# A nanobody against a ubiquinone-binding protein

Our target is a ubiquinone-binding protein from Fastidiosibacteraceae, or possibly one domain of it. The site combines a stretch of strand and loop with a neighbouring, largely hydrophobic helix.

Here is the target: MTTIHRTALVEYSAKEMYDLVNDIDKYPQFLPMCQAVEVHMHTETEAEATLKIAKGGVKIDFGTHNDMIPNKEIKIRLIKGPFKRLLGVWHFIPLNDKACKVTLDLEFEFSSKVMALALGVVFNTLANTMLDAFCKRAKTVYGAEAV

And here is the starting nanobody: EVQLVESGGGVVQPGGSLRLSCAASGFTISDHFMYWYRQAAGIERELIASITDEGLTNYVDSVKGRFTISRDNSENTMYLQMNSLRAEDTGLYYCAKLRDVTIISPEDLGDGNIVWGQGTLVTVSS

The two are predicted to dock like this:
């Protein structure tokens, strides 16, 4: 069982940061190791997608189901992949109308010790750098508009 | 053609050391995650160590602190330094890489999806 908790304070609204994380189609443009995404379903409150991750000749597909509260919360559960379990929660907490606190809580367990040894660095790296990647993406998407 | 050739196996006393080599051809070793497996008599091959394309290493508990995986990218070669060897370390040692396959379940790490070398025998006996 691996648990990851990450927090960022950003000068972007909760809606702006929620929209970045919820815009799954754009992940391959900026998310490390993400080669492609297949979005199977995406409504206001639910999404299903397959993320295609590759690094160092290792290719992994994993599918997630997201349950969302718009602008507030994204809950993630595994539907396929090399895990016995994977659960995640994003929270977007307004500090004011132009700033928020973003948290990511992940817990996961690979389906075997062999999977953890073979693939663990790929997933640990992705999990530990995701929030930073979204914060950097926010500067590209929202900050460039001011210039 | 992708090939892996192990060398450096031999007979050693308990507490001794050996360094195994894995010469790679047909691909650039530093672009890939690479693995060491071993196989004792009557047992399936077991994964014991890994190294990422960026050089990060991982080990099973039974060899952690005794074995060190490394590589020389200019020689396209991976190594396994084995120290404090024990009788239970006896077996065939293989280097490996994954074929171009997508991993979704444990069965995707099966023998048919892995490029193997021929193996090098390590015997630890008094």
């Amino acid at each position: 069982m691996t648990t990851i908790h990450r927090t960022a304070l950003v000068e972007y609204s909760a809606k702006e940061m929620y929209d970045l994380v919820n815009d799954i189609d754009k992940y391959p443009q900026f998310l490390p190791m993400c080669q492609a995404v297949e979005v199977h379903m995406h409504t206001e409150t639910e999404a299903e997608a397959t993320l295609k991750i590759a690094k160092g000749g290792v290719k992994i597909d994993f599918g997630t189901h997201n349950d969302m509260i718009p602008n507030k919360e994204i809950k993630i559960r595994l539907i396929k992949g090399p895990f016995k379990r994977l659960l995640g929660v994003w929270h977007f907490i307004p500090l004011n109308d132009k700033a928020c606190k973003v948290t990511l809580d992940l817990e996961f367990e690979f389906s075997s010790k062999v999977m953890a040894l073979a693939l663990g660095v790929v997933f640990n790296t992705l999990a530990n750098t995701m929030l930073d990647a979204f914060c950097k993406r926010a500067k590209t998407v929202y900050g460039a508009e001011a210039v | 053609e992708v090939q892996l050739v192990e060398s450096g196996g031999g007979v050693v006393q308990p507490g001794g050391s050996l360094r195994l080599s894995c010469a790679a051809s047909g691909f650039t070793i530093s672009d890939h995650f690479m693995y060491w497996y071993r196989q004792a008599a009557g047992i399936e091959r077991e994964l014991i160590a890994s190294i990422t394309d960026e050089g990060l290493t991982n080990y099973v508990d039974s060899v952690k602190g005794r074995f060190t995986i490394s590589r020389d990218n200019s020689e396209n070669t991976m190594y396994l330094q084995m120290n404090s060897l024990r009788a239970e370390d006896t077996g065939l040692y293989y280097c490996a890489k994954l074929r171009d396959v997508t991993i979704i379940s444990p069965e995707d790490l099966g023998d048919g999806n892995i490029v193997w070398g021929q193996g090098t025998l390590v015997t630890v006996s008094s």

Numbering runs sequentially along each chain, without an antibody scheme. On the target, the loop glycines G56 and G57 lie between strand residue K55 and a strand carrying V58, K59, I60 and D61. The helix offers V114, M115, L117, A118, L119, V121 and V122. The binder's CDR1 and CDR2 span the glycine loop and the helix, while CDR3 follows the strand and reaches across to target M115.

Each round makes substitutions in the current lead, our best design so far, and is judged against it. All structures and outcomes here are computed predictions, not measurements, and real binding may differ.

## CDR2 and the hydrophobic side of CDR3

We begin with D53F in CDR2, which is predicted to be strongly deleterious. The aspartate lies against target K55 and G56 and forms a salt bridge with the lysine. Phenylalanine cannot pair with that charge, a plausible cause, though the variant cannot be placed reliably on the target.

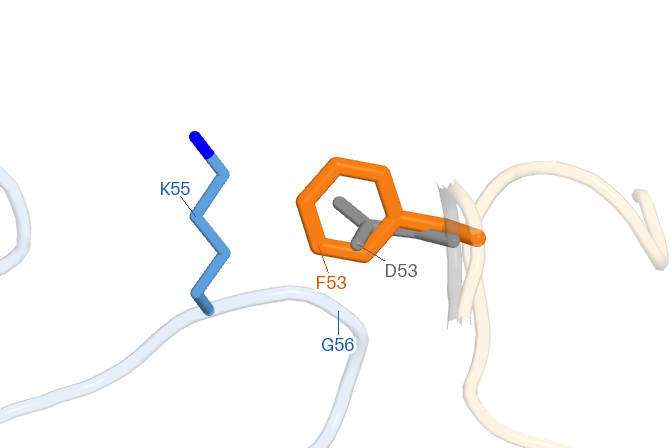
D53F beside target K55 and G56, with the old side chain in gray, the new one in orange and target residues in blue. Dashes in these pictures mark polar contacts in a single prediction; the text goes by what most predictions agree on, which may be fewer bonds.

Next comes N58I/I103E, and it is far inferior by the score. Binder N58 touches target L117, while binder I103 makes a backbone hydrogen bond to target K59 and rests against M115 and L119. No dependable binding geometry emerges. A charge beside those hydrophobic residues could be costly, but we cannot separate the two substitutions.

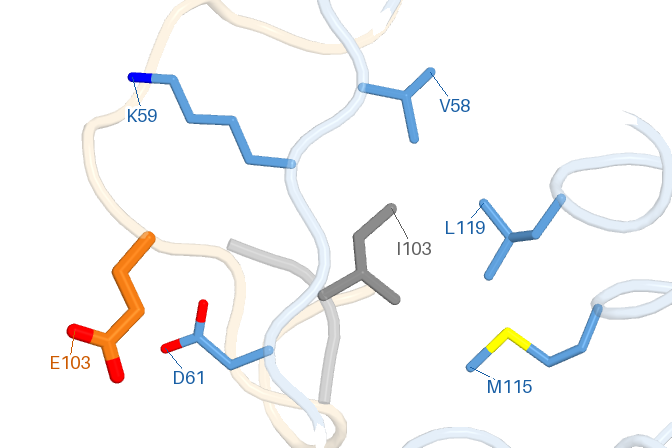
I103E, overlaid on the earlier design's pose, near target K59, M115 and L119.

D53Q/L109V is predicted to be very damaging. Glutamine removes a charge facing target K55, and valine shortens a side chain that reaches target M115. Either loss might matter, and with the variant's placement uncertain, we have no new contacts to inspect.

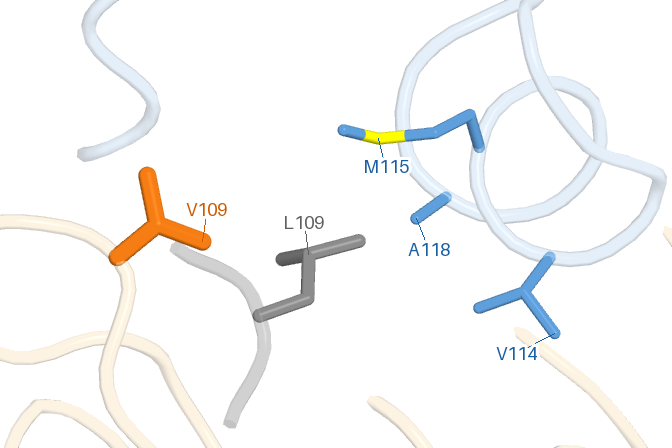
L109V, superimposed on the earlier pose, with target V114, M115 and A118.

For D100E/I103R, the prediction is again strongly deleterious. Binder D100 forms a salt bridge with target K59, and glutamate keeps the charge but lengthens its reach. Arginine puts a positive charge where isoleucine meets the hydrophobic helix. That seems the harsher change, although the complex is too uncertain to confirm it.

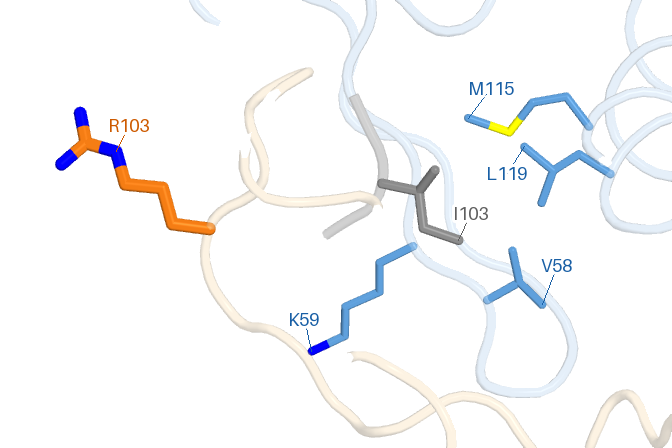
I103R, laid onto the earlier pose, among target V58, K59, M115 and L119.

Now take P106E in CDR3, which is predicted to be beneficial. Proline leans on target M115, whereas glutamate hydrogen-bonds to target S112, in the loop just before the helix. Elsewhere, binder I103 gains a backbone hydrogen bond to target D61, binder I104 comes against that aspartate, and binder T102 leaves target I60. The advantage may come from both the new polar contact and better pairing along the strand. This variant becomes the current lead.

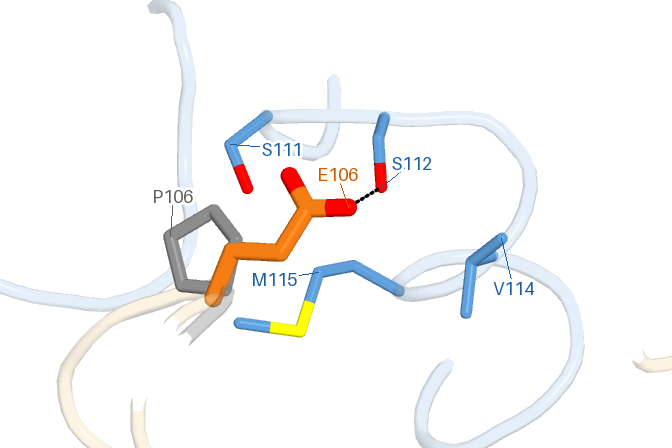
P106E alongside target S111, S112, V114 and M115.

## Around the glycine loop and its flanking lysines

F33H/I104S is inferior by the score. Binder F33 spans the site, touching target K55, G56, V58, V121 and V122. Histidine keeps the backbone hydrogen bond to G56 but loses packing with G56 and V121. Serine only grazes target D61, and binder I103 loses its bond to that residue, though binder T102 regains target I60. Looser packing at either substituted position could explain the result.

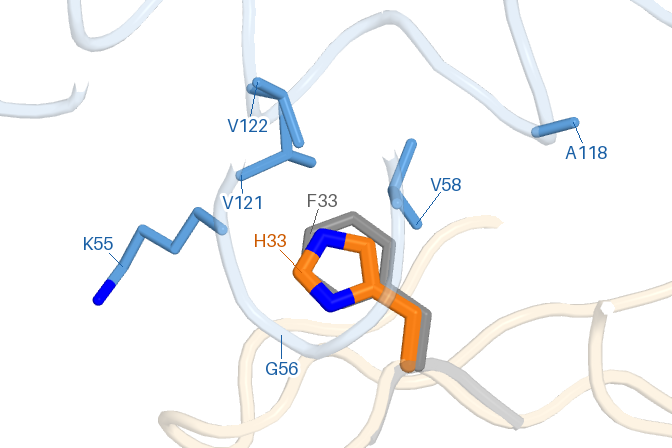
F33H amid target K55, G56, V58, V121 and V122.

With R99L/D100Y, we have a pair predicted to be severely damaging. Binder position 99 hardly reaches target G57 before or after. Tyrosine gives up the salt bridge to target K59 and merely brushes G57, while binder I103 and I104 lose their bond and packing with target D61. The missing charge is the likelier cause, but it is not tested alone.

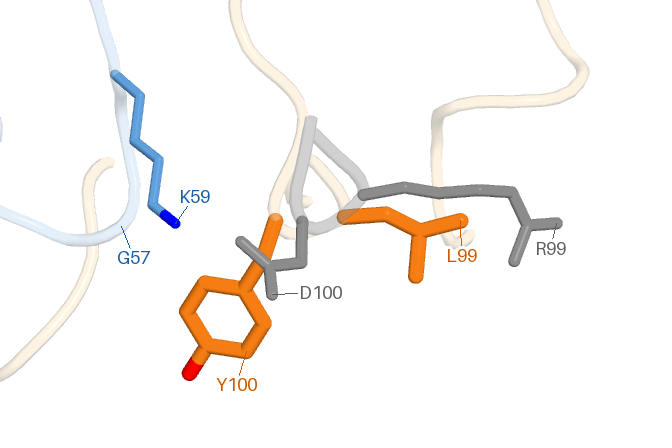
R99L and D100Y near target G57 and K59.

H32Y/L109F is superior by the score. In the current lead, binder H32 only skims the glycine loop, and tyrosine settles against target G57. Phenylalanine keeps the leucine's contact with target M115 and adds A118. Binder E106 also meets M115 now, while I103 leaves it and I104 eases off target D61. Aromatic rings plausibly suit the open surface over glycine and alanine, though neither can take sole credit. We carry both forward.

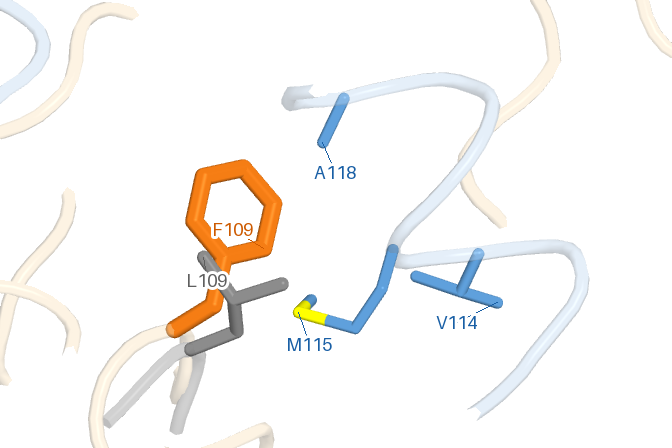
L109F next to target V114, M115 and A118.

In CDR2, T52A/D53E is predicted to be advantageous. Alanine still touches target V121, and glutamate preserves both the packing with target K55 and G56 and the salt bridge. Binder F33 picks up contact with V121, while binder E54 loses packing against K55 but keeps its charge pairing. Perhaps the smaller residue lets the helix sit closer to F33, though such modest shifts do not settle the cause. Both substitutions join the current lead.

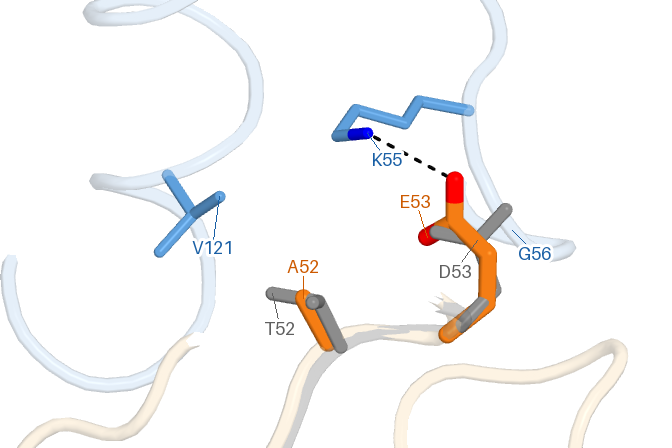
T52A and D53E with target K55, G56 and V121.

The round with D100Q/V101Y comes out far inferior by the score. Glutamine cannot reproduce the salt bridge to target K59, and tyrosine adds bulk where valine scarcely meets that lysine. The variant has no trustworthy placement, so blaming the lost charge remains an inference.

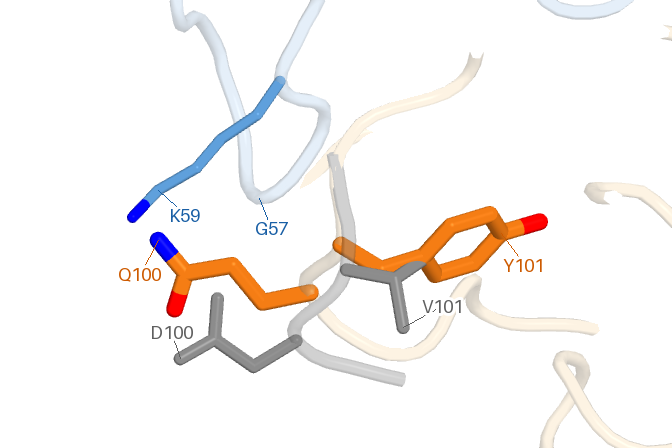
D100Q and V101Y beside target G57 and K59.

D100P/E106R is predicted to be highly deleterious. Proline loses the salt bridge to target K59. Arginine gives up the glutamate's contacts with target S112 and M115, and its backbone bonds instead to target G81, in another loop. Binder A52 also leaves target V121. Together, these changes suggest that CDR3 sits differently without its two acidic contacts.

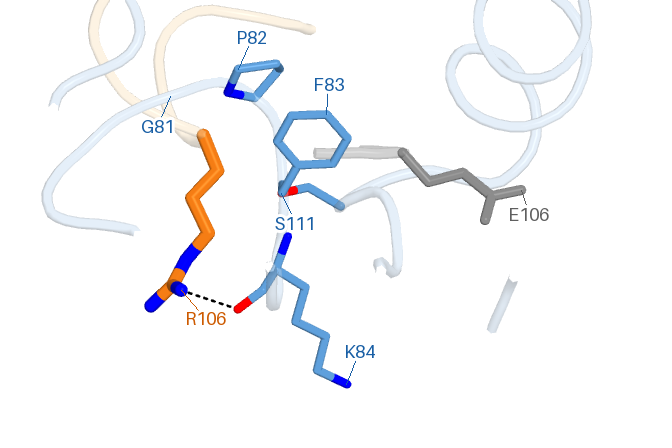
E106R, with the old binder laid onto the new pose, near target G81, P82, F83, K84 and S111.

## Along the helix and the neighbouring strand

Turning to CDR1, F33W/Y35F is predicted to be very damaging. Tryptophan may be too large for the space between the target's glycine loop and helix. At binder position 35, phenylalanine lacks the hydroxyl that lets tyrosine bond to the backbone of target A118. No reliable complex is available to distinguish these explanations.

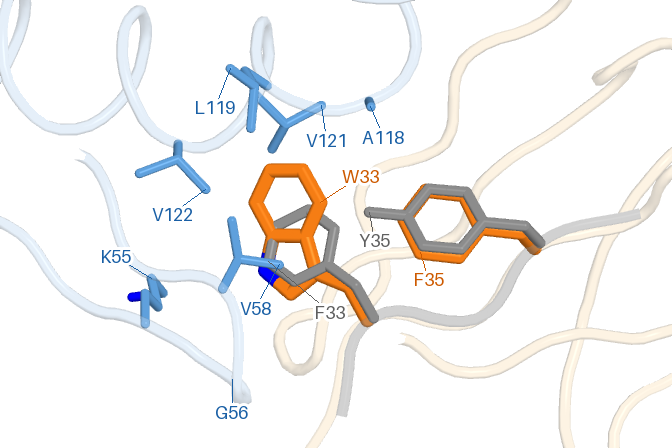
F33W and Y35F facing target G56, V58, A118, V121 and V122.

By the score, L98D/E106A is greatly inferior. Binder L98 rests on target V58, a hydrophobic partner that should suit aspartate poorly, and alanine cannot make the glutamate's hydrogen bond to target S112. Both may contribute, but where this variant sits is unclear.

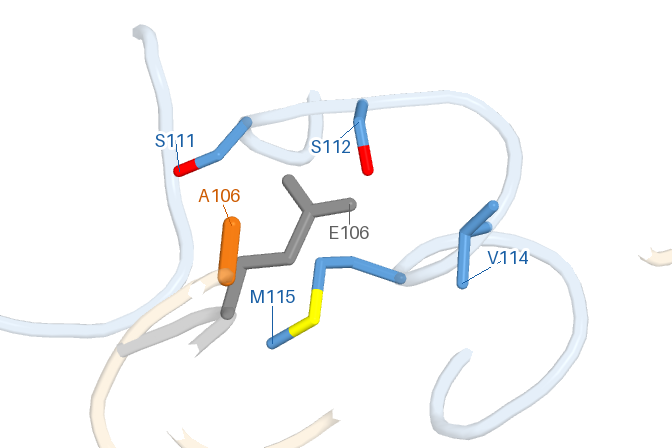
E106A near target S111, S112, V114 and M115.

Y59L in CDR2 is predicted to be neutral. Tyrosine and leucine alike make only glancing contact with target L117, so this peripheral binder position seems to contribute little. The current lead keeps its tyrosine.

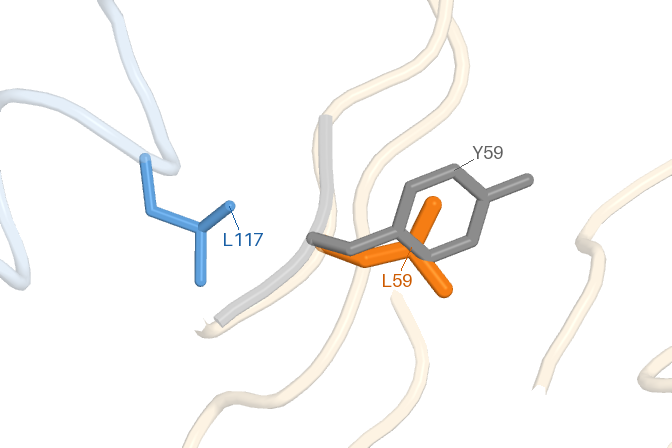
Y59L beside target L117.

For D100M/V101P, the predicted effect is strongly deleterious. Methionine offers no charge to target K59, and proline may constrain the CDR3 backbone just before it pairs with the target strand. We are reasoning from chemistry here, because the prediction finds no convincing arrangement.

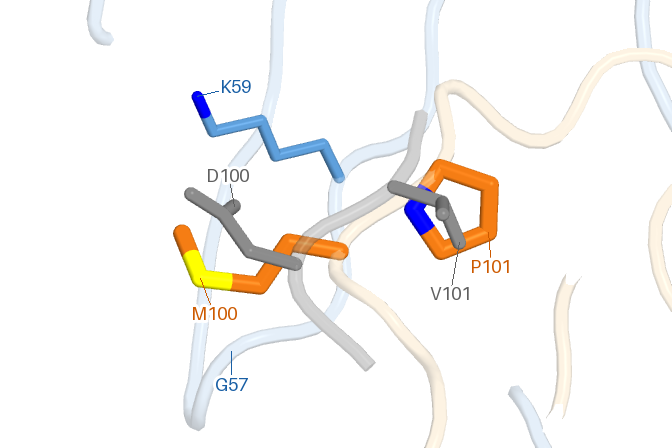
D100M and V101P with target G57 and K59.

Y59L/I104Y is far inferior by the score. Leucine again just brushes target L117. Binder I104 lightly touches target D61 and K80 through P82, whereas tyrosine presses against D61 and hydrogen-bonds to it. Since Y59L alone is neutral, I104Y is probably responsible. Its added contacts do not explain the decline, and they remind us that a new hydrogen bond need not improve a design.

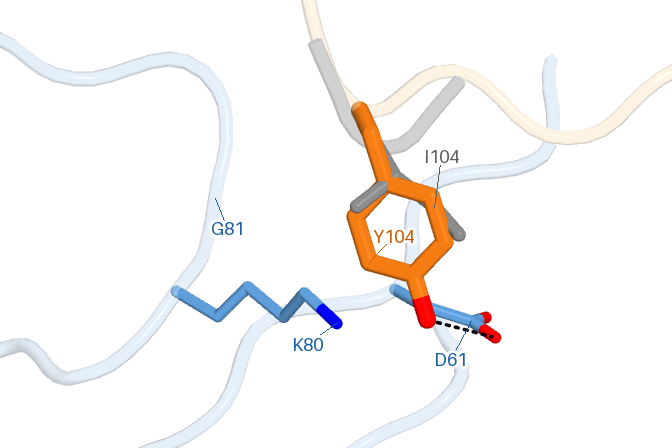
I104Y near target D61, K80 and G81.

The pair Y35F/T102P is predicted to be severely damaging. Phenylalanine still touches target A118 but loses the hydrogen bond to its backbone. Proline keeps contact with target D61 and loses K59. Along the helix, binder L47 and A52 leave target A118 and V121, respectively, while binder F109 gains target V114. The missing hydroxyl, a stiffer CDR3 or both may disturb the fit.

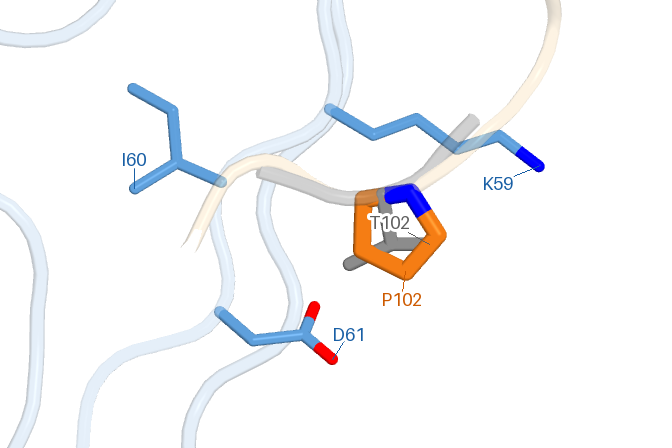
T102P along target K59, I60 and D61.

I104S/E106P is predicted to be deleterious. Serine stays as loosely engaged as isoleucine. Restoring proline removes the hydrogen bond to target S112, leaving faint contact with S111 and M115. Binder A52 loses target V121, and binder F109 gains target V114. The result agrees with the earlier benefit of P106E, though serine may share the blame.

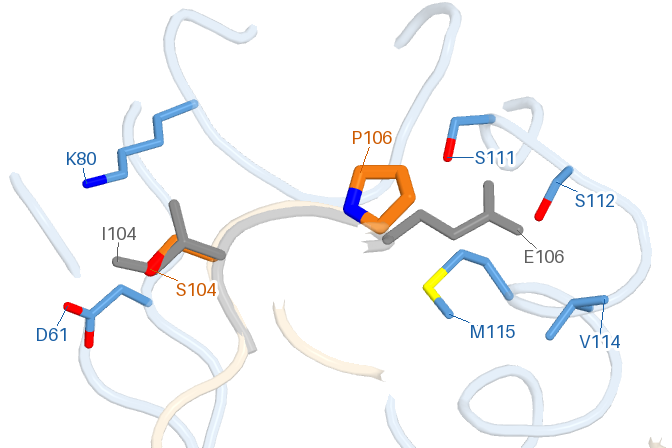
I104S and E106P with target D61, K80, S112 and M115.

## The whole interface

The best design carries H32Y/T52A/D53E/P106E/L109F. It is far superior to the start by the score, and its interface is predicted with confidence.

Here is its sequence: EVQLVESGGGVVQPGGSLRLSCAASGFTISDYFMYWYRQAAGIERELIASIAEEGLTNYVDSVKGRFTISRDNSENTMYLQMNSLRAEDTGLYYCAKLRDVTIISEEDFGDGNIVWGQGTLVTVSS

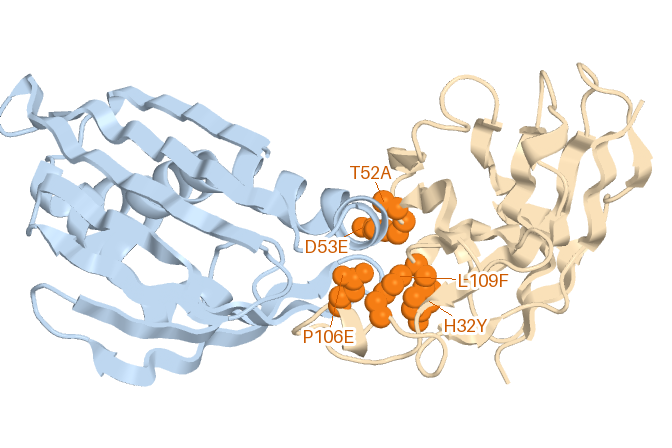
The whole final complex, with the target in pale blue, the binder in pale orange and side chains that differ from the start as orange spheres.

So what does this target want? The predictions favor acidic binder residues facing its lysines: E53 and E54 at target K55, and D100 at target K59. They also favor glutamate at binder position 106, reaching target S112, the only gain traced to a single substitution.

Across the hydrophobic surface, they favor binder F33 spanning loop and helix, L98 on target V58, and L47, A52 and L56 along the helix. Aromatic Y32 and F109, introduced together, cover target G57 and A118. Hydrogen bonds to the target backbone complete the fit: binder Y35 to A118, binder S50 to L117, and the backbone of binder I103 to K59 and D61.

The predictions argue against removing the acid at binder position 53, placing charges at 98 or 103, putting tyrosine at 104, or introducing proline at 100 through 102. Every variant that replaces binder F33, Y35 or D100 also fares worse. Most of these warnings come from paired substitutions, so individual blame is uncertain, but the overall pattern favors keeping the charge pairs, the hydrophobic packing and the backbone pairing intact together.